Q: What is the target, and where is its site?

A: It is a SWIM-type domain-containing protein from Anaerotignum, possibly just one domain. The site spans strands, loops and helices, mixing aromatic and charged side chains. Every structure and binding effect described here is predicted by computation, and none is measured.

Q: The target sequence is MRKLTNLFQKKQKQEKLPEDIFFSPRCVYYESDMEGITSGQYQVFTMYPSLYMEESDDDFWKLCNGILHGLLQNRNVLIAVKIIDSSPETKKAVLQKLTEWKNINPEAVILESDEGYQILCSADEMIFDCKQFEEDFMVLCDCKIYGYSHEVECLHPEQAKQLIAQYQYDIYLYYYKYPDYLEIRVKSNCKEKDLLNVISRVCKENQRRLFVEYEG

The starting design, an 89-residue minibinder, is MSEEELVKKIVEKIKNMEEDDEEAQDEIVSEILEFIFKIDDEEEKVLLFHRIKKDIMKEVRKFNSLKLRRKTKKVFKKFKEEFFKLMKQ

Predicted structure:
């Protein structure tokens, strides 16, 4: 396990960024989910609310929605829902929320899996709203979002497992309401400029700033 | 004390406390705030505030425990309230 001690040094290796994005210098910190990323295969970014978002807690999820939609364009989407407690009460509560989401996303397919549910949809037909994944829902389960090429077949739970385990996705997104952050993994051959342009556009449209950490 | 050492210590304290133990929650929040407020820069404090919560939650998730997640959420609510109260001074 690696410990990193220089999180807030004044010395910074910042690239010039749009004014609406605060890019913290690369901070190396303890990261338990960096397993399975081969060096150089993915770029990992973590985004947090800026200083000014405390007075309006409503706005971070709006930024996350805009970033999610901007990054997922022209892709198929897998949402892997892991239920933390396998009790019948928890499964029922999670399924009720997913059914409500499916009512506004009728083309989405909900599949049952060993750990919970998998949701398949096209990004172009998806209405995704992070607000529907309220803080209480996010206590009951984890939702990880995978964007993948139309060339990758994913029609049933076994293919979804292979897609995840064999890194057959271009983009991984994880939004968690409590605490507020958005984690993004994009393949290293994706242009960093295109990612930053999406983030900048969303921030500018909402007159907000984000902290963005690059983890490599 | 390093950030990693702080995170592990805080997770252990949350595991061992009762769900509605206000005094334990206050003690935990104070300990995290002492770590953060050694930093002078306002934006770096806010970044650290969010990153510590993220790191705590990532450790908490390893246990697959609804009880632990609920306790952590209550700590985070108090932590947020106290952090921004101090930032306004």
């Amino acid at each position: 396990m690696r410990k990193l001690t220089n999180l807030f040094q004044k010395k910074q290796k910042q690239e010039k960024l749009p004014e609406d994005i605060f890019f913290s210098p690369r901070c190396v910190y303890y990261e338990s989910d960096m397993e399975g990323i081969t060096s150089g295969q993915y770029q990992v970014f973590t985004m947090y609310p800026s200083l000014y978002m405390e007075e309006s807690d409503d706005d971070f999820w709006k930024l996350c929605n805009g970033i999610l939609h901007g990054l997922l364009q022209n892709r198929n989407v897998l949402i892997a829902v892991k239920i933390i407690d396998s009790s019948p009460e928890t499964k029922k509560a999670v399924l009720q929320k997913l059914t409500e989401w499916k009512n506004i996303n009728p083309e989405a397919v909900i599949l049952e899996s060993d750990e919970g549910y998998q949701i398949l949809c096209s990004a172009d037909e998806m209405i995704f709203d992070c607000k529907q994944f309220e803080e209480d829902f996010m206590v009951l389960c984890d939702c990880k979002i995978y964007g993948y090429s139309h060339e990758v077949e994913c029609l049933h739970p076994e293919q979804a497992k292979q897609l995840i385990a064999q890194y057959q996705y271009d983009i991984y997104l994880y939004y968690y309401k409590y605490p507020d952050y958005l984690e993004i993994r994009v393949k290293s051959n994706c242009k960093e400029k295109d990612l930053l342009n999406v983030i900048s556009r969303v921030c500018k449209e909402n007159q907000r700033r984000l902290f963005v950490e690059y983890e490599g | 004390m390093s950030e990693e050492e702080l995170v592990k210590k805080i997770v252990e304290k949350i595991k061992n406390m009762e769900e509605d133990d206000e005094e334990a929650q206050d003690e935990i929040v104070s300990e995290i705030l002492e770590f953060i407020f050694k930093i002078d820069d306002e934006e770096e404090k806010v970044l650290l505030f969010h990153r510590i919560k993220k790191d705590i939650m990532k450790e908490v998730r390893k246990f697959n425990s609804l009880k632990l997640r609920r306790k952590t959420k209550k700590v985070f609510k108090k932590f947020k309230e106290e952090f921004f109260k101090l930032m306004k001074q």

It is the first parent, meaning the best design so far. What happens with R51K, M57L, N64L and F84R together?

A: In the binder's helix 3, Arg51 pairs with target Glu213, and Met57 lies against target Tyr176 and Pro179. Loop residue Asn64 grazes target Lys82 and Ile84, and Phe84 in helix 4 meets target Glu54. The variant scores far below the parent. The binder shifts and Lys51 meets target Tyr29 instead of Glu213, but no single substitution can be blamed.

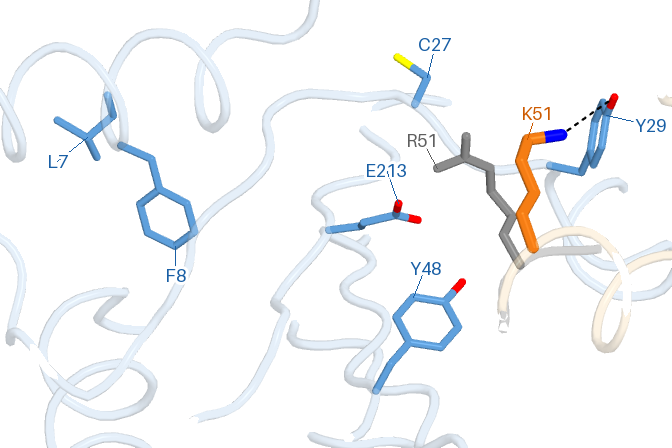
R51K near target Tyr29 and Glu213, with the old side chain gray, the new one orange and target residues blue. Dashes in these pictures mark polar contacts in a single prediction; a bond that most other predictions lack is treated as absent in the text.

Q: And R51D alone, at that salt bridge to target Glu213?

A: Predicted binding is weaker. The binder shifts, and Asp51 pairs with target Arg26 but sits near Glu213. Replacing attraction with repulsion probably accounts for the loss.

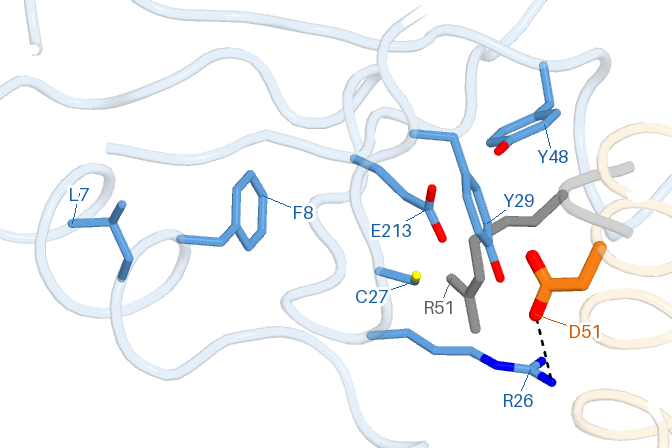
R51D with target Arg26 and Glu213.

Q: Binder Lys77, in helix 4, only brushes target Tyr178. What does K77I do?

A: It is predicted to be harmless, without gain, so the parent stays. Ile77 rests against the ring, which apparently adds little.

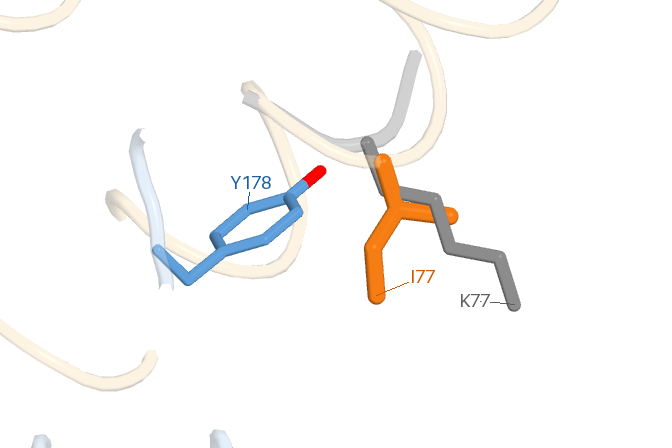
K77I beside target Tyr178.

Q: What about K53M, where helix 3 lies against target Pro179?

A: This variant is superior by the score and becomes the parent. Met53 keeps that contact, and binder Arg61 gains a salt bridge to target Asp142. Methionine offers similar reach without a charge, which probably suits the nonpolar proline ring.

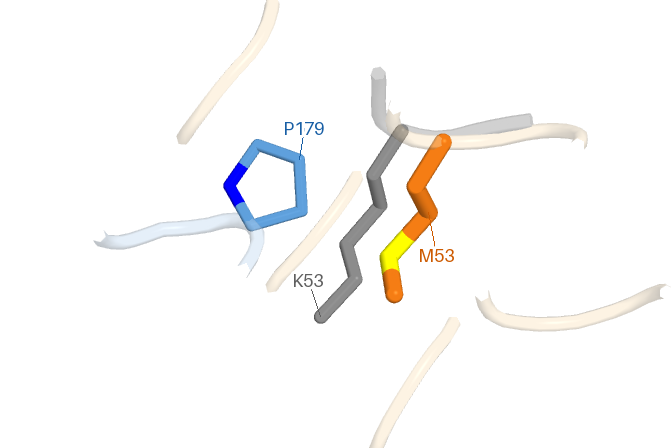
K53M beside target Pro179.

Q: E18D shortens a binder loop residue with no lasting target contact. Does it matter?

A: The score is about level, and the parent is kept. Asp18 also stays clear of the target.

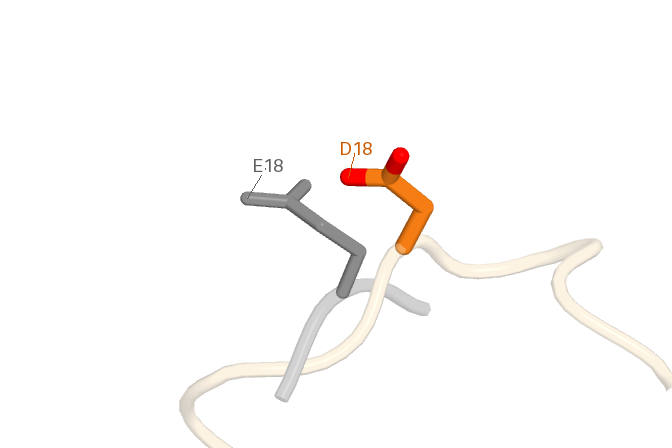
E18D, with no target residue close enough to draw.

Q: How do L48I, R51Y, R61H and F76A fare together?

A: Binder Leu48 is off the interface, and Arg51 pairs with target Glu213. Arg61 in helix 3 bonds to target Asp142, Tyr174 and Tyr181, while Phe76 in helix 4 covers target Pro179. Predicted binding is much weaker. Tyr51 meets target Ser24, Arg26 and Tyr48, His61 keeps a hydrogen bond to Tyr174, and Ala76 touches Tyr178. Both salt bridges and the proline contact vanish, and any of these losses could contribute.

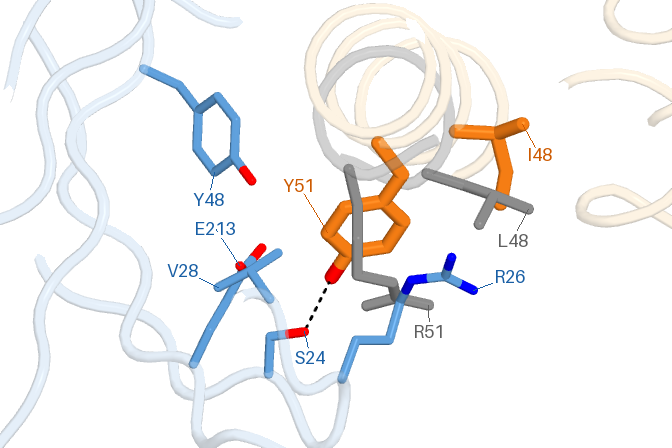
R51Y and L48I, with target Ser24, Arg26, Tyr48 and Glu213.

Q: What of E4D, L47S, N64R and L66Y?

A: Binder Glu4 in helix 1 has no stable contact in this parent, while Leu47 in helix 3 touches target Ser24, Tyr48 and Phe211. Asn64 hydrogen-bonds to target Lys82, and Leu66 in helix 4 meets target Ile84 and Asp85. The set is expected to hurt badly. The binder cannot be placed reliably, so its contacts are unknown. A small polar serine may serve the aromatic patch poorly, but that substitution is not isolated.

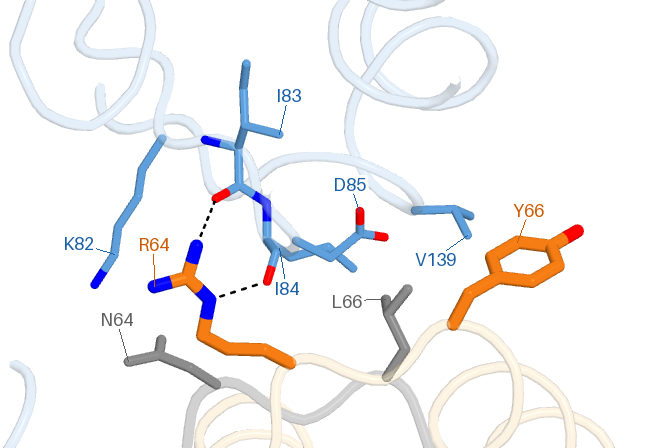
L66Y and N64R, with target Lys82, Ile84 and Asp85.

Q: Binder Ile39, in a loop, just skims target Arg26. What follows from I39A?

A: Predicted binding is essentially unchanged, and the parent stays. Ala39 loses the contact, suggesting it is dispensable.

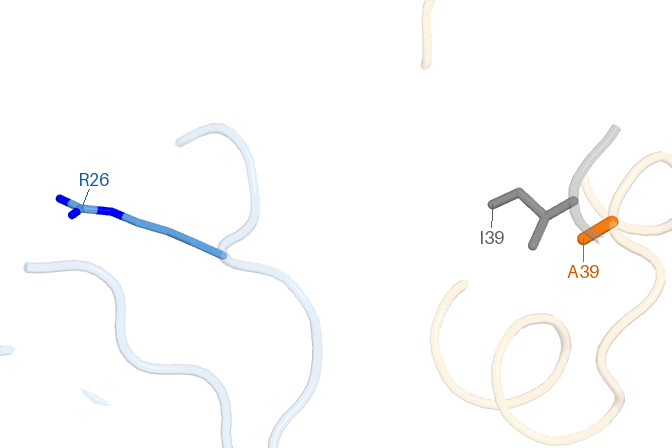
I39A near target Arg26.

Q: And L66V, where the leucine meets target Ile84 and Asp85?

A: It scores about the same as the parent and is not adopted. Valine touches target Ile84, Val139 and Leu140, so this greasy patch seems to tolerate a smaller aliphatic group.

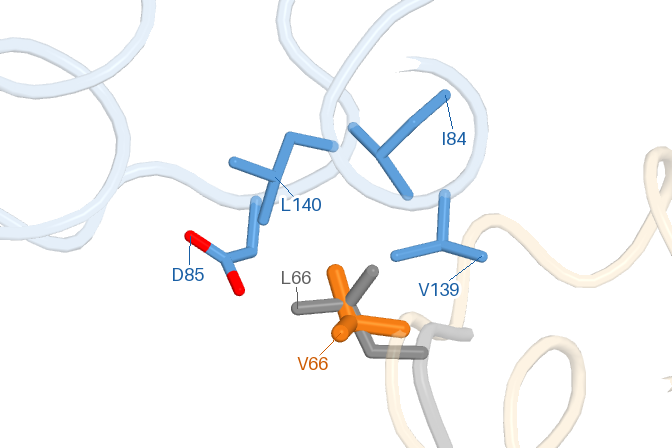
L66V with target Ile84, Asp85, Val139 and Leu140.

Q: What happens with E3R, L47S, S65V and R69F?

A: Binder Glu3 has no regular partner, Leu47 lies against target Ser24, Tyr48 and Phe211, and loop residue Ser65 grazes target Ile84. Arg69 in helix 4 touches Ile84 too and pairs with target Asp142. The variant is far inferior by the score, with no dependable binding arrangement. L47S is common to both such cases, which makes it a suspect, though removing the Arg69 charge could also matter.

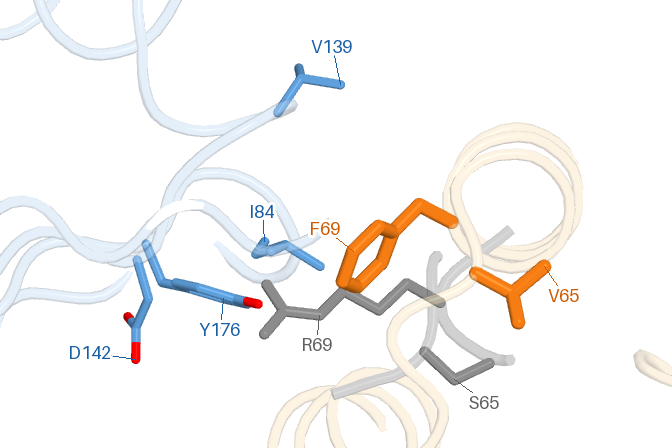
R69F and S65V, with target Ile84, Val139 and Asp142.

Q: Binder His50, in helix 3, contacts target Tyr48 and Pro49 and hydrogen-bonds to the proline's backbone. How does H50K do?

A: It is predicted to be harmful. Lysine retains the hydrogen bond and the Tyr48 contact but no longer nestles against Pro49. A compact ring probably fits here better than a flexible chain.

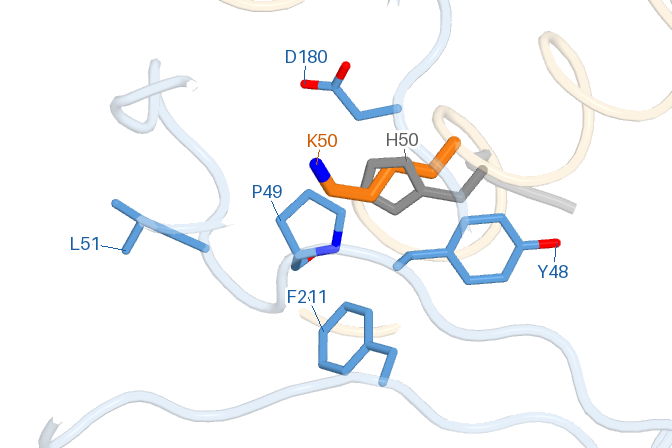
H50K with target Tyr48 and Pro49.

Q: What does R61M do?

A: Binder Arg61 pairs with target Asp142 and hydrogen-bonds to Tyr174 and Tyr181, but lies near the target's positive Lys144. Predicted binding is stronger, and the variant becomes the parent. Met61 settles against target Tyr174 and Tyr176. Nonpolar contact with these rings, plus relief from charge repulsion, may outweigh the lost polar bonds.

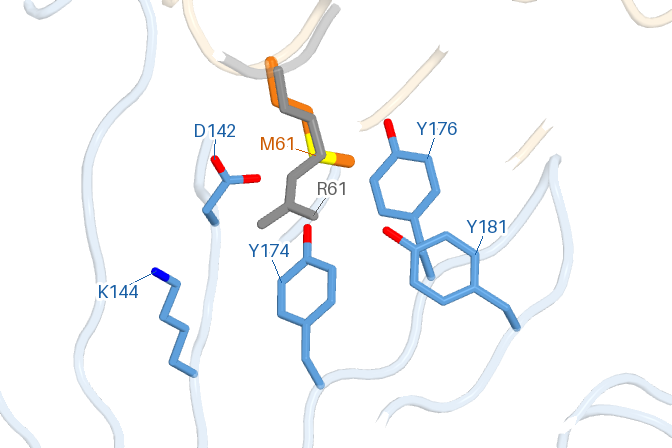
R61M with target Asp142, Lys144, Tyr174 and Tyr176.

Q: Binder Met53 rests on target Pro179. What about M53V?

A: The variant scores well below the parent, a large drop. Val53 still touches the proline, while binder Phe49 and His50 lose target Leu51. Being nonpolar is apparently not enough: valine is short and branched near the backbone, which may disturb both the fit and the helix.

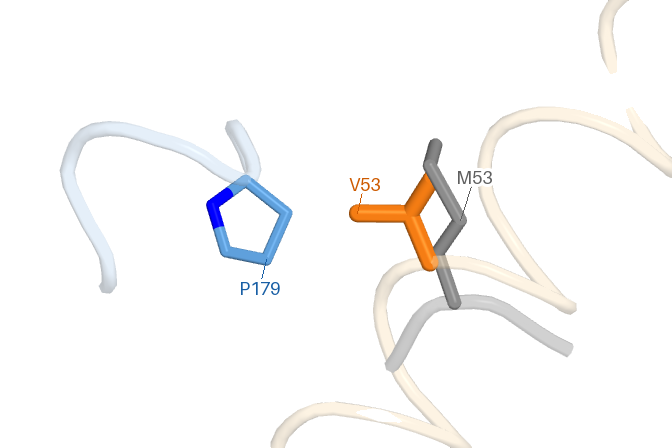
M53V beside target Pro179.

Q: And D40E, D55N and L66I together?

A: Binder Asp40 in a loop and Asp55 in helix 3 lack persistent contacts. Leu66 touches target Ile84, Asp85 and Leu140. The combination is expected to help and becomes the parent. Glu40 stays free, Asn55 reaches target Tyr30, and Ile66 adds target Thr90 and Val139. Fuller coverage of that patch may contribute, as may one less negative charge near an acidic target, but the credit cannot be divided.

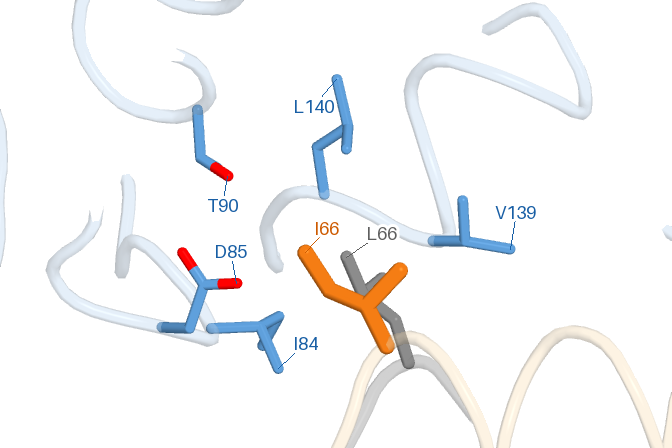
L66I with target Ile84, Asp85, Thr90, Val139 and Leu140.

Q: Binder Lys58, in helix 3, forms salt bridges with target Asp33 and Glu183. What does K58Y do?

A: It is inferior by the score. Tyrosine touches target Asp33 and Tyr181 and hydrogen-bonds to Glu183, but a neutral ring probably cannot replace a positive charge between acids.

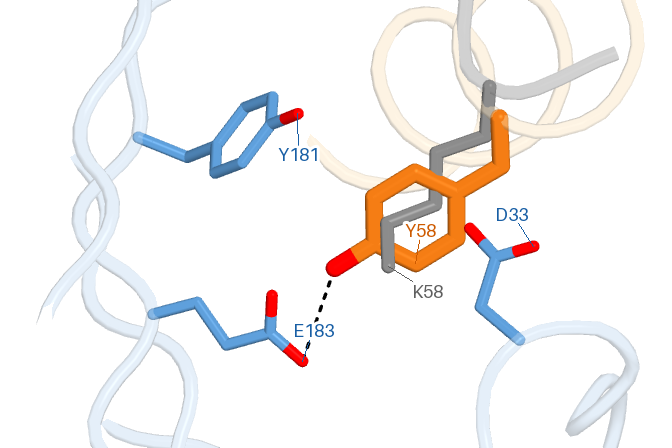
K58Y with target Asp33, Tyr181 and Glu183.

Q: How about E4K, E43D, E81K and F84G?

A: Binder Glu4 now touches target Tyr30. Glu43 in helix 3 lies against target Phe22 and Phe211 and pairs with Arg209. In helix 4, Glu81 has no fixed partner and Phe84 meets target Glu55. The variant scores above the parent and replaces it. Lys4 and Asp43 keep the old contacts, Lys81 reaches target Glu54, and Gly84 grazes target Tyr52, which binder Val46 and Phe49 now contact. Added positive charge may suit the acidic loop, and removing the phenylalanine may make room, though neither is tested alone.

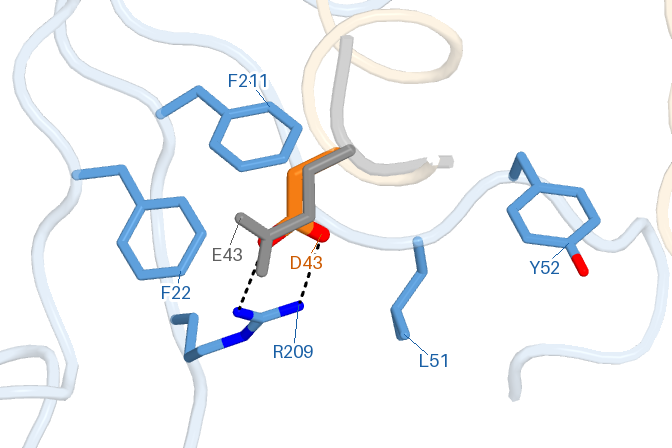
E43D with target Phe22, Arg209 and Phe211.

Q: Does K81R change anything, given that the lysine touches target Glu54?

A: The effect on predicted binding is negligible, and the parent stays. Arg81 keeps the charge but loses the contact, which is probably not essential.

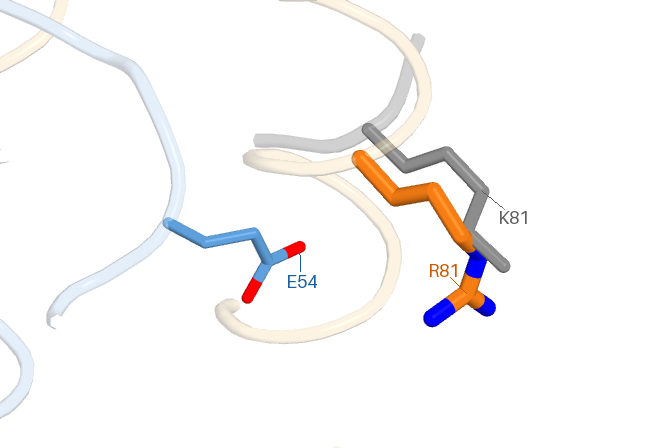
K81R near target Glu54.

Q: What about L47F, E59P and F83M?

A: Binder Leu47 lies against target Tyr48 and Phe211, Glu59 in helix 3 brushes target Tyr30 and Ser32, and Phe83 in helix 4 meets target Tyr52. Predicted binding is weaker. Phe47 adds target Ser24 and Glu213, but Pro59 has no lasting contact and Met83 hardly reaches Tyr52. Proline may disrupt the helix, or the lost ring contact may matter; the effects are not separable.

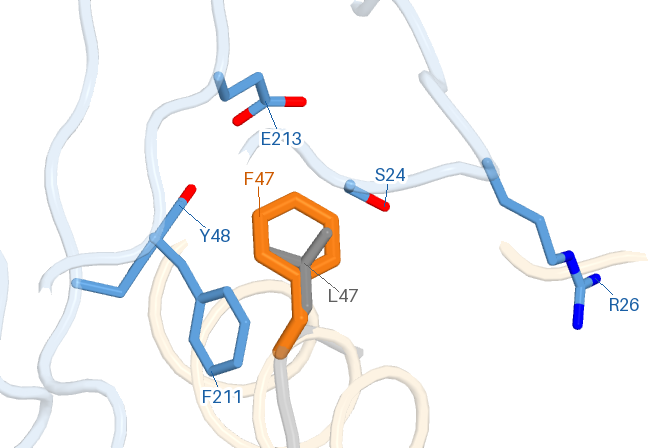
L47F with target Ser24, Tyr48, Phe211 and Glu213.

Q: Which design is best overall?

A: The one carrying E4K, D40E, E43D, K53M, D55N, R61M, L66I, E81K and F84G. It scores far above the start and has a confidently predicted interface. Its sequence is MSEKELVKKIVEKIKNMEEDDEEAQDEIVSEILEFIFKIEDEDEKVLLFHRIMKNIMKEVMKFNSIKLRRKTKKVFKKFKKEFGKLMKQ

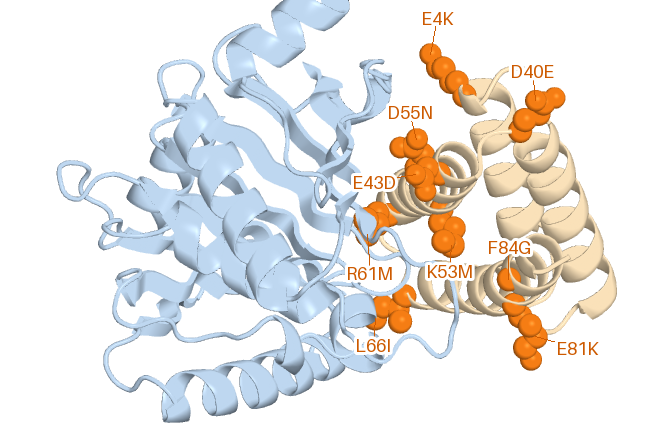
The final complex, with the target pale blue, the binder pale orange and side chains that differ from the start as orange spheres.

Q: What does this target want from a binder?

A: The predictions favor an interface carried by helices 3 and 4, with nonpolar side chains on the target's rings and opposite charges at its acids. The clearest preferences are methionine at binder position 53 against target Pro179, methionine at 61 against target Tyr174 and Tyr176, histidine at 50 beside target Pro49, arginine at 51 for target Glu213, and lysine at 58 for target Asp33 and Glu183.

With less direct evidence, they favor binder Leu47 on target Tyr48 and Phe211, Phe76 on target Pro179, Phe83 on target Tyr52, and Arg69 paired with target Asp142. An aliphatic residue at 66 suits the target's Ile84, Val139 and Leu140 patch, and an acid at 43 faces target Arg209. Binder positions 18, 39, 77 and 81 tolerate the single changes tried.

The predictions argue against valine at binder position 53, aspartate at 51, lysine at 50 and tyrosine at 58. Serine at 47 and proline at 59 are also suspect, though each appears only alongside other substitutions.